# Nanobody variants against an Ochrophyta PAS domain-containing protein

The target is a PAS domain-containing protein from Ochrophyta, possibly a single domain of it: MQTLQSAQRSFCITDPSLKDNPIVYASASFLSTTGYPLDEVIGKNCRFLQGPGTFPGTVAELAKGIAEGTDTTVTILNYKKDGTPFWNQLFVASLRDINKRVVNYVGVQIPVAGPLPKPGDEPVPFPAKEAKDAPKADGS

Starting nanobody (VHH), numbered sequentially rather than by an antibody scheme: QLQLVESGGGLVQAGGSLRLSCTASGSYDLMGWFRQGPGKEREFVAYIIASTGSTYYADSVKGRFTISRDNAKNTLYLQMNSLKSEDTAVYYCAALTATPEEPFVWGKGTRVTVSS

Predicted starting complex, target first:
Amino acid sequence: MQTLQSAQRSFCITDPSLKDNPIVYASASFLSTTGYPLDEVIGKNCRFLQGPGTFPGTVAELAKGIAEGTDTTVTILNYKKDGTPFWNQLFVASLRDINKRVVNYVGVQIPVAGPLPKPGDEPVPFPAKEAKDAPKADGS
Amino acid sequence: QLQLVESGGGLVQAGGSLRLSCTASGSYDLMGWFRQGPGKEREFVAYIIASTGSTYYADSVKGRFTISRDNAKNTLYLQMNSLKSEDTAVYYCAALTATPEEPFVWGKGTRVTVSS
């Protein structure tokens, strides 16, 4: 018999009441997208997905939104367990109690196309317009 | 068109119970309840992950409220027991859509009033 499957949503849930805001849940799509098994994800801060090509300015933007408790969207370079880079459009939403304390964060991940770094390339942010890996060199 | 429709709100005496329902037009893996009391900001109540059945509750409702889902009816429930006056609020159903611009779809809400 045929089974209809919708695309599973890739998300994780973190707990800021625990030291370093660790992941306490990861969806099956999160695990398949990142290539990590659940037992290597639970208990870690999501920064473990960052790597040598991750632009520090994007990391700072994400950290600021989390520290202020504001919903934040960034497109950040992450790395799968096998070292493969991918652009991750990450939305972070806060779940707040009556006292405005953040009970959990929900991080939603959408892989997107874009220029991928070669080993040794300097980190760059996700391009705002062009998906190619280089700006136009000559007058450009 | 994705829609969430809440029902089951009403007037209830403190210590009483209500069961809220939310019928969804689509299938969502992460669904939950939020509420907004008079003069207050919206706050998280509970969520459920349909694929695993895992649940989480705000501390203010833990042990009194139970979230559940009927996948066949595409319906999310909130069983609210031992109700207190501070539970008075409009209760909203929400579902994660996985779009960064609009991560949650919200229902119009159902009012719960807890009297002494």
């Amino acid at each position: 018999m045929q089974t209809l499957q919708s695309a599973q949503r890739s998300f994780c849930i973190t707990d800021p009441s625990l030291k370093d805001n660790p992941i306490v849940y990861a969806s099956a799509s999160f695990l398949s997208t990142t290539g990590y098994p659940l037992d290597e994800v639970i208990g870690k801060n999501c920064r473990f997905l960052q790597g040598p090509g991750t632009f520090p300015g994007t990391v700072a933007e994400l950290a600021k939104g989390i520290a202020e408790g504001t919903d934040t969207t960034v497109t950040i370079l992450n790395y799968k367990k096998d070292g493969t880079p991918f652009w991750n459009q990450l939305f972070v939403a806060s779940l707040r109690d009556i006292n405005k304390r953040v009970v959990n964060y929900v991080g939603v991940q959408i892989p997107v196309a874009g220029p991928l770094p070669k080993p040794g390339d300097e980190p760059v942010p996700f391009p705002a317009k062009e998906a190619k890996d280089a700006p136009k060199a000559d007058g450009s | 068109q994705l829609q969430l429709v809440e029902s089951g709100g009403g007037l209830v005496q403190a210590g009483g119970s209500l069961r809220l329902s939310c019928t969804a037009s689509g299938s969502y893996d992460l669904m939950g309840w939020f509420r907004q009391g008079p003069g207050k900001e919206r706050e998280f109540v509970a969520y459920i992950i349909a694929s695993t059945g895992s649940t989480y509750y705000a501390d203010s409702v833990k042990g009194r409220f139970t979230i559940s889902r009927d996948n066949a009816k595409n319906t999310l429930y909130l069983q609210m027991n031992s109700l207190k006056s501070e539970d008075t609020a409009v209760y909203y159903c929400a579902a994660l859509t996985a779009t960064p611009e609009e991560p949650f779809v919200w229902g119009k809400g159902t009012r719960v009033t807890v009297s002494s």

All structures and effects on binding are computed predictions, not measurements.

## Thr97 to Gly

Thr97 to Gly, in the binder's CDR3 loop, is classified as enhancing predicted affinity. Both residues make a backbone hydrogen bond to target Arg9, so the threonine side chain appears dispensable. Binder Ala98 trades packing against Arg9 for a backbone hydrogen bond to it. Binder Phe44 and Phe104 gain contact with target Val103 and Val106 respectively, while binder Pro100 leaves target Gln89. The edit is carried forward.

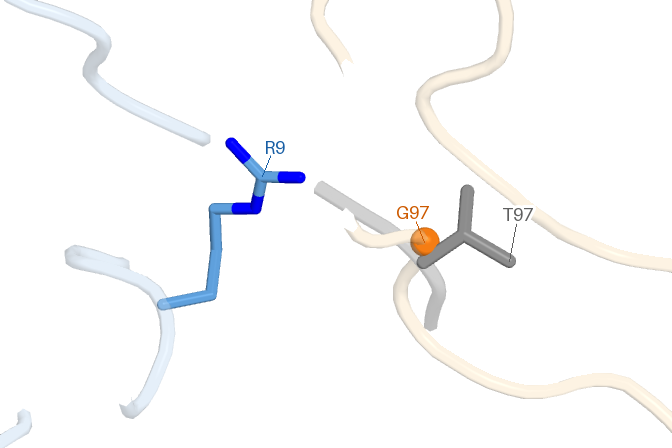
Thr97 to Gly beside target Arg9, with the old side chain in gray, the new one in orange and the target in blue. Here and below, any dashes link polar atoms that lie close in one sampled model; the text follows the consensus of the predictions, so the two can differ.

## Ile49 to Asp

Ile49 to Asp, in CDR2, is evaluated against the best design so far, and the predicted effect is strongly unfavorable. Isoleucine rests against the ring of target Tyr25, whereas the aspartate candidate has no reliable placement on the target. Burying a charge against this largely nonpolar strand surface is probably costly. Ile49 stays.

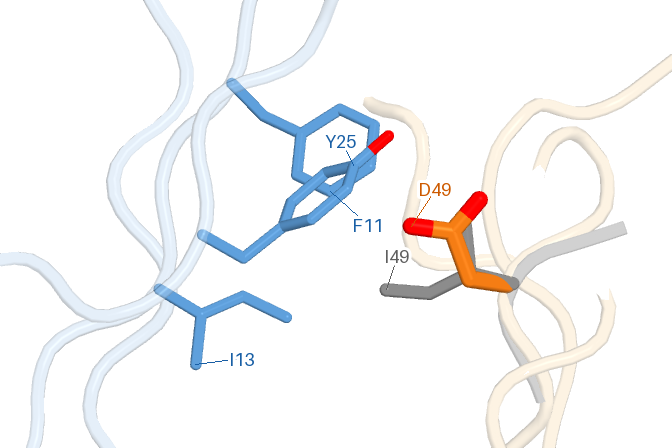
Ile49 to Asp, overlaid on the earlier design's pose, with target Phe11, Ile13 and Tyr25.

## Tyr47 to Trp, Pro100 to Asn and Phe104 to Gly

The verdict on Tyr47 to Trp, Pro100 to Asn and Phe104 to Gly together is greatly reduced predicted binding. Beforehand, Tyr47 at the edge of CDR2 lies against target Ile13 and Leu95 and hydrogen-bonds to target Asn104. In CDR3, Pro100 meets target Ile110, and Phe104 covers target Phe91, Ala93 and Val106.

The candidate yields no dependable complex. Losing either the tyrosine hydroxyl or the phenylalanine ring could matter, but the effects cannot be separated. None of the edits is kept.

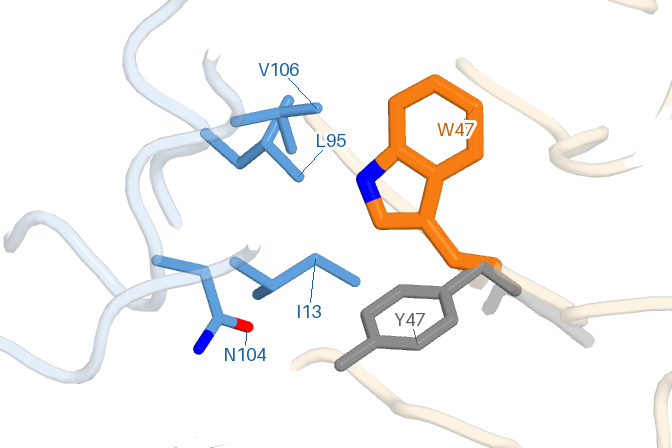
Tyr47 to Trp with target Ile13, Leu95, Asn104 and Val106.

## Pro100 to Gly

For Pro100 to Gly, the computed effect is favorable for binding. Proline's contact with target Ile110 gives way to a faint one between glycine and target Gln89, and binder Pro103 gains target Val108. Removing the ring may let the neighboring part of CDR3 settle better on the target's strands. Gly100 joins Gly97 in the best design so far.

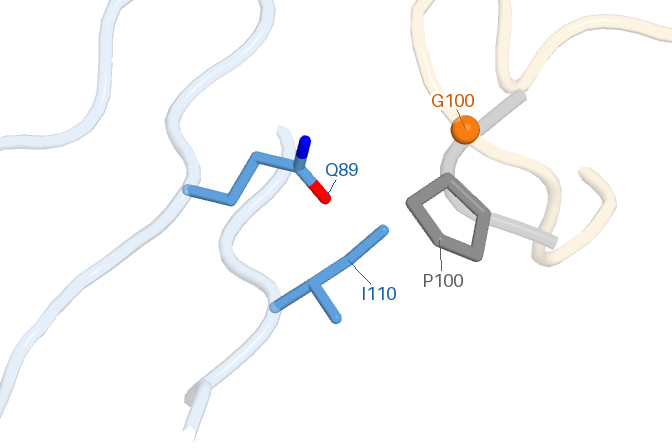
Pro100 to Gly with target Gln89 and Ile110.

## Gly97 to Gln, Pro103 to Met and Phe104 to Ile

The candidate combining Gly97 to Gln, Pro103 to Met and Phe104 to Ile is classified as reducing predicted affinity. Gln97 makes a backbone hydrogen bond to target Arg9, which Gly97 by now only grazes. Met103 adds target Ile110 to proline's contacts with Phe91 and Val108. Elsewhere, binder Asp29 gains a hydrogen bond to target Tyr25, and binder Tyr47 settles against target Asn104.

Ile104, however, holds only target Phe91, losing Ala93, Val106 and Val108. That loss of hydrophobic coverage may outweigh the gains, although no edit is isolated. The candidate is set aside.

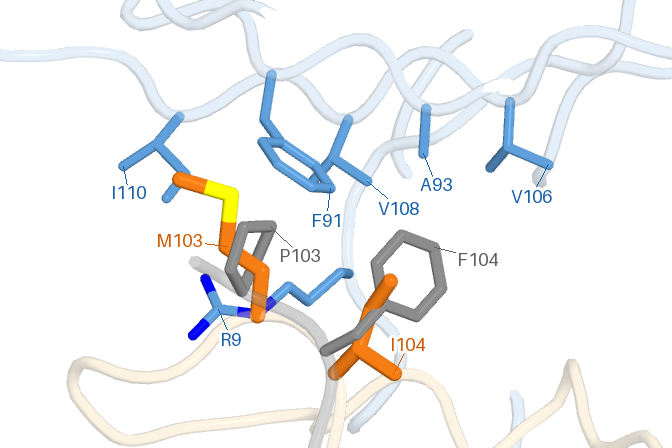
Pro103 to Met and Phe104 to Ile with target Arg9, Phe91, Ala93, Val106, Val108 and Ile110.

## Asp29 to Trp

Asp29 to Trp, in CDR1, is assessed for its effect on binding, and the computed call is strongly unfavorable. Aspartate only brushes target Gln8, Phe11 and Tyr25, yet with tryptophan no convincing bound arrangement emerges. A small acidic group may suit this spot, though such light contacts do not explain the size of the drop. Asp29 is retained.

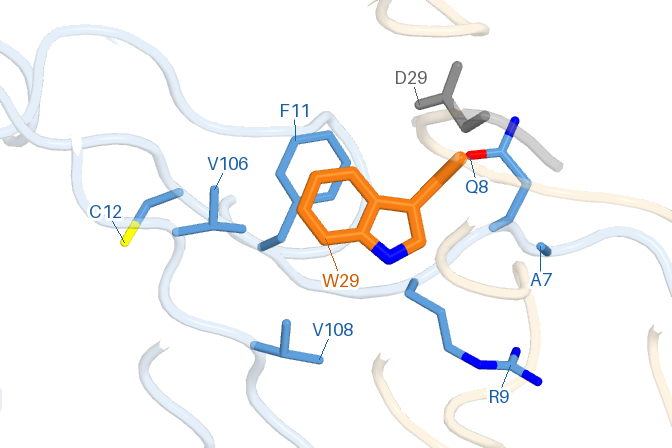
Asp29 to Trp, overlaid on the earlier design's pose, with target Ala7, Gln8, Arg9, Phe11, Cys12, Val106 and Val108.

## Gly100 to Tyr

The verdict on Gly100 to Tyr is reduced predicted binding. Tyrosine presses against target Gln89 and Ile110, where glycine hardly reaches Gln89, but binder Pro103 loses target Val108. This mirrors Pro100 to Gly and suggests that bulk here comes at the expense of packing farther along the loop. Gly100 stays.

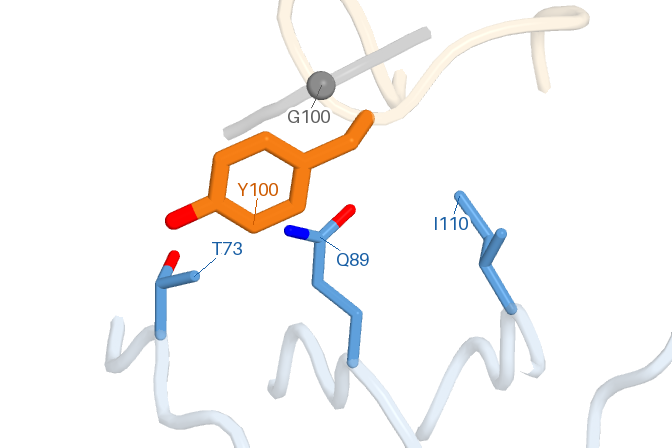
Gly100 to Tyr with target Thr73, Gln89 and Ile110.

## Pro103 to Gly

For Pro103 to Gly, the modelled effect is unfavorable for binding. Proline sits against target Phe91 and Val108, while glycine keeps only a trace of the Phe91 contact. Binder Phe104 also loses its hold on that ring. A nonpolar side chain at 103 probably both covers the target and helps position its neighbor. The edit is dropped.

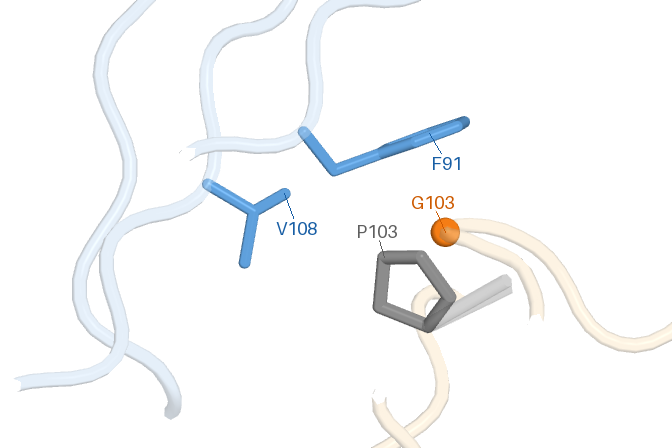
Pro103 to Gly with target Phe91 and Val108.

## Gly97 to Pro, Glu101 to Asp and Pro103 to Ala

Together, Gly97 to Pro, Glu101 to Asp and Pro103 to Ala are classified as enhancing predicted affinity. Pro97 turns a marginal contact with target Arg9 into a backbone hydrogen bond. Asp101 meets target Ile110, whereas Glu101 has no consistent partner. Ala103 keeps target Phe91 but gives up Val108.

The binder also shifts on the target. Its Asp29 now lies against target Arg9 and Phe11 and hydrogen-bonds to the Arg9 backbone, while its Phe104 loses target Ala93. Closer engagement of the Arg9 loop may explain the gain, but no single edit can be credited. All three are carried forward.

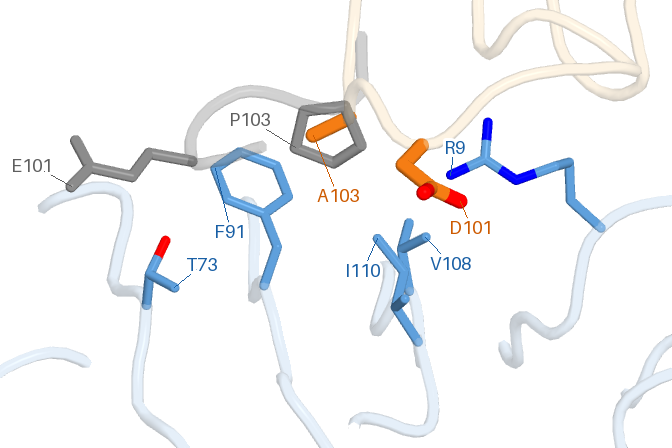
Pro103 to Ala and Glu101 to Asp with target Arg9, Thr73, Phe91, Val108 and Ile110.

## Ile49 to Val and Glu102 to Trp

Ile49 to Val and Glu102 to Trp are evaluated as a pair, and the call on predicted binding is strongly unfavorable. In the best design so far, Ile49 covers target Ile13 and Tyr25, and Glu102 in CDR3 makes a backbone hydrogen bond to target Arg9. The candidate cannot be placed with confidence. Valine may be too short, or tryptophan may crowd the Arg9 region while removing a complementary charge. Neither edit is kept.

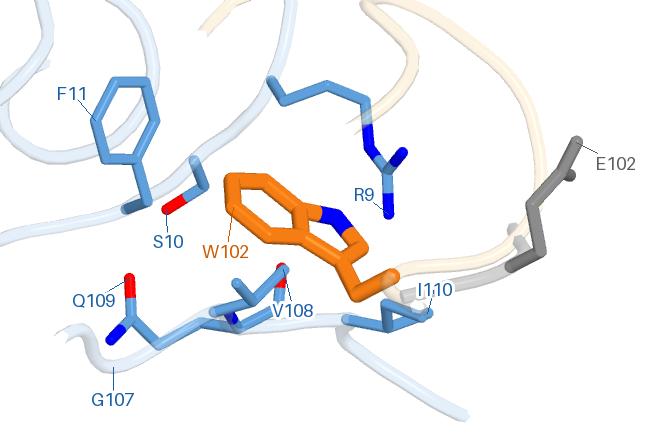
Glu102 to Trp, overlaid on the earlier design's pose, with target Arg9, Ser10, Phe11, Gly107, Val108, Gln109 and Ile110.

## Phe104 to Tyr

The verdict on Phe104 to Tyr is sharply reduced predicted binding. Phenylalanine nestles against target Phe91 and Val106, and the tyrosine candidate has no well-defined binding mode. The only addition is a hydroxyl, which plausibly finds neither room nor a hydrogen-bond partner on this hydrophobic patch. Phe104 stays.

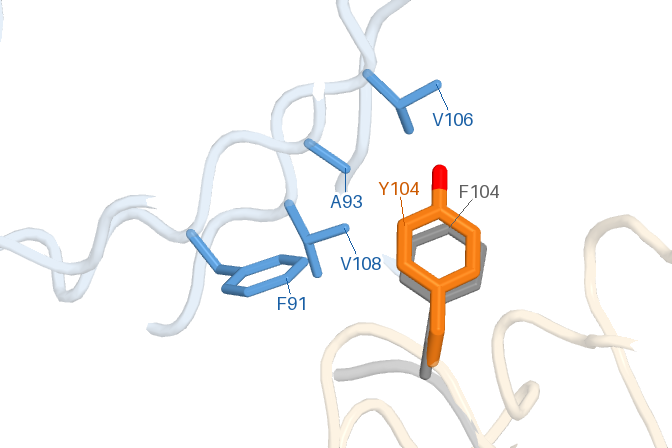
Phe104 to Tyr, overlaid on the earlier design's pose, with target Phe91, Ala93, Val106 and Val108.

## Asp29 to Gln

For Asp29 to Gln, the expected effect on binding is highly unfavorable. Aspartate now fits against target Gln8, Arg9 and Phe11, with a hydrogen bond to the Arg9 backbone. With glutamine, the binder's position becomes uncertain. Glutamine can also form hydrogen bonds but is longer and uncharged, so polarity alone seems insufficient. The edit is dropped.

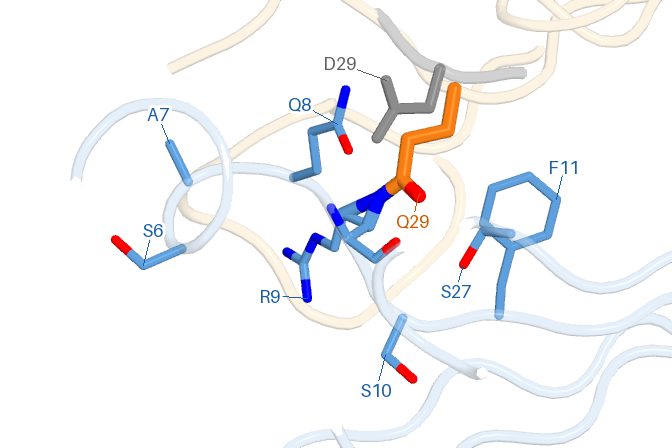
Asp29 to Gln with target Ser6, Ala7, Gln8, Arg9, Ser10, Phe11 and Ser27.

## Tyr47 to His

Tyr47 to His is classified as reducing predicted affinity. Histidine preserves the contact with target Leu95 and the hydrogen bond to target Asn104, but loses tyrosine's packing against target Ile13 and Asn104. Binder Glu43 comes against target Asp97, and binder Asp59 brings a like charge near that same residue. Reduced coverage by the smaller ring, perhaps with some repulsion, could account for the decline. Tyr47 is retained.

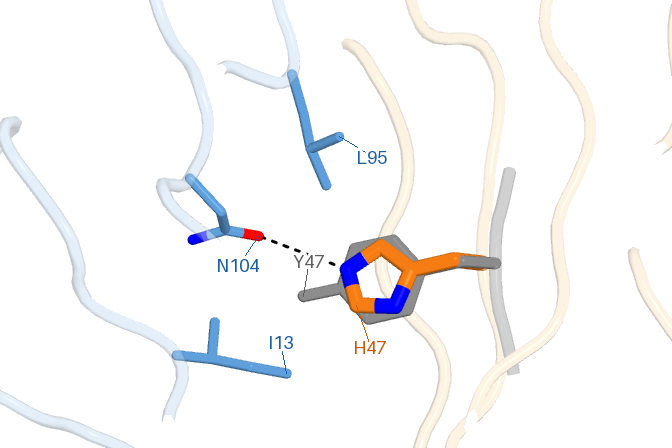
Tyr47 to His with target Ile13, Leu95 and Asn104.

## Asp29 to Ser

Asp29 to Ser is evaluated for its effect on binding, and the computed call is strongly unfavorable. Aspartate's contacts with target Gln8, Arg9 and Phe11 give way to an unresolved interface. Since serine is small, crowding is unlikely to be the whole problem at this position. Its hydroxyl may lack the reach or charge to hold the target's Arg9 backbone. Asp29 stays.

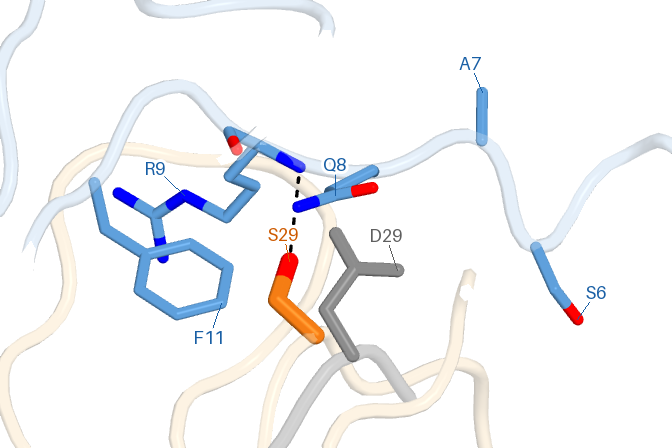
Asp29 to Ser with target Ser6, Ala7, Gln8, Arg9 and Phe11.

## Asp29 to His

The verdict on Asp29 to His is much weaker predicted binding. No trustworthy complex remains once the aspartate bonded to the target's Arg9 backbone is replaced. A bulkier, mostly neutral imidazole is probably a poor substitute for a carboxylate beside an arginine. The edit is not kept.

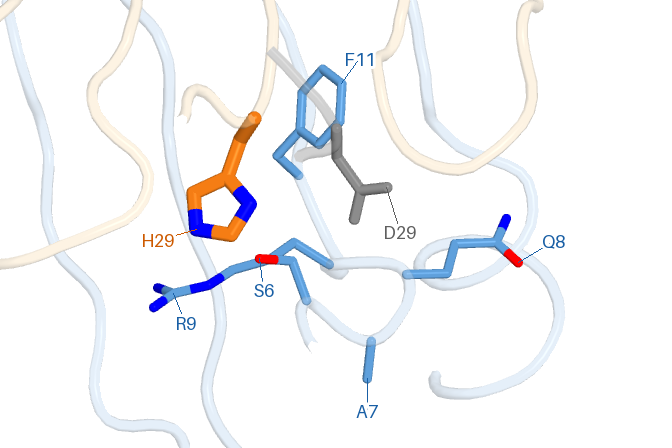
Asp29 to His with target Ser6, Ala7, Gln8, Arg9 and Phe11.

## Ile48 to Leu and Ala103 to Pro

For Ile48 to Leu with Ala103 to Pro, the predicted effect is favorable for binding. Position 48, in CDR2, makes no lasting target contact with either side chain, and both alanine and proline at 103 lie against target Phe91. The contacts therefore do not explain the gain. Proline might stiffen CDR3, or leucine might adjust the binder's internal packing. Both edits are carried forward.

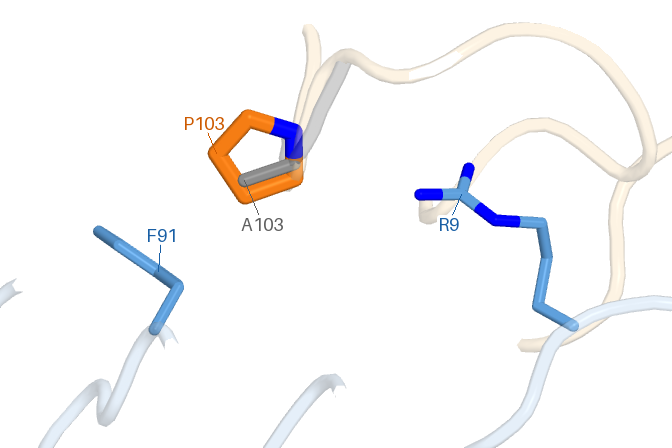
Ala103 to Pro with target Arg9 and Phe91.

## Asp29 to Tyr

Asp29 to Tyr is classified as greatly reducing predicted affinity. In the best design so far, aspartate contacts target Ala7, Arg9 and Phe11 and hydrogen-bonds to the backbone of target Gln8 and Arg9. The tyrosine candidate finds no credible placement, presumably because a large neutral ring cannot reproduce that compact polar fit. Asp29 stays.

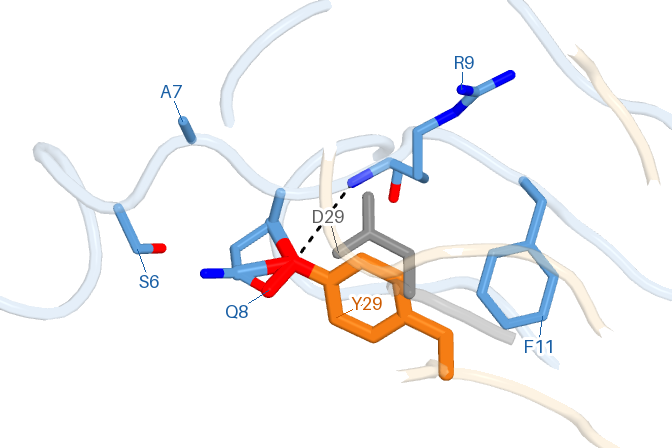
Asp29 to Tyr with target Ser6, Ala7, Gln8, Arg9 and Phe11.

## The resulting design

The best design overall differs from the start by Ile48 to Leu, Thr97 to Pro, Pro100 to Gly and Glu101 to Asp. Its predicted binding is far better than that of the start, and its interface is modelled with confidence.

Final sequence: QLQLVESGGGLVQAGGSLRLSCTASGSYDLMGWFRQGPGKEREFVAYLIASTGSTYYADSVKGRFTISRDNAKNTLYLQMNSLKSEDTAVYYCAALPATGDEPFVWGKGTRVTVSS

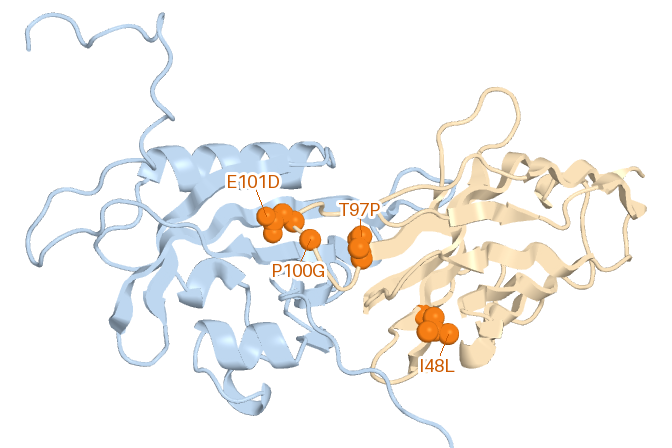
The whole final complex, with the target in pale blue, the binder in pale orange and side chains that differ from the start as orange spheres.

## What this target wants from a binder

At the target's loop around Gln8 and Arg9, the predictions favor hydrogen bonds involving the backbone. Binder position 29 needs a short acidic side chain, since Trp, Gln, Ser, His and Tyr all fare far worse than Asp. Binder Pro97 and Glu102 hold target Arg9 through their own backbones.

On the target's strands, the predictions favor closely fitted hydrophobic groups. These are binder Tyr47 over target Ile13 and Leu95, with a hydrogen bond to Asn104; binder Ile49 against target Ile13 and Tyr25; binder Pro103 against target Phe91; and binder Phe104 over target Phe91 and Val106. Glycine does best among the residues tried at binder position 100, despite making less contact.

Other modelled contacts are untested by edits. Binder Leu30 and Leu96 cover target Phe11, binder Phe34 and Phe44 cover target Leu95, and binder Glu41 forms salt bridges with target Arg96 and Lys100.

In the binder, the predictions argue against replacing Asp29, shrinking the ring at 47, placing an acid at 49, adding bulk at 100, removing the side chain at 103 or adding a hydroxyl at 104.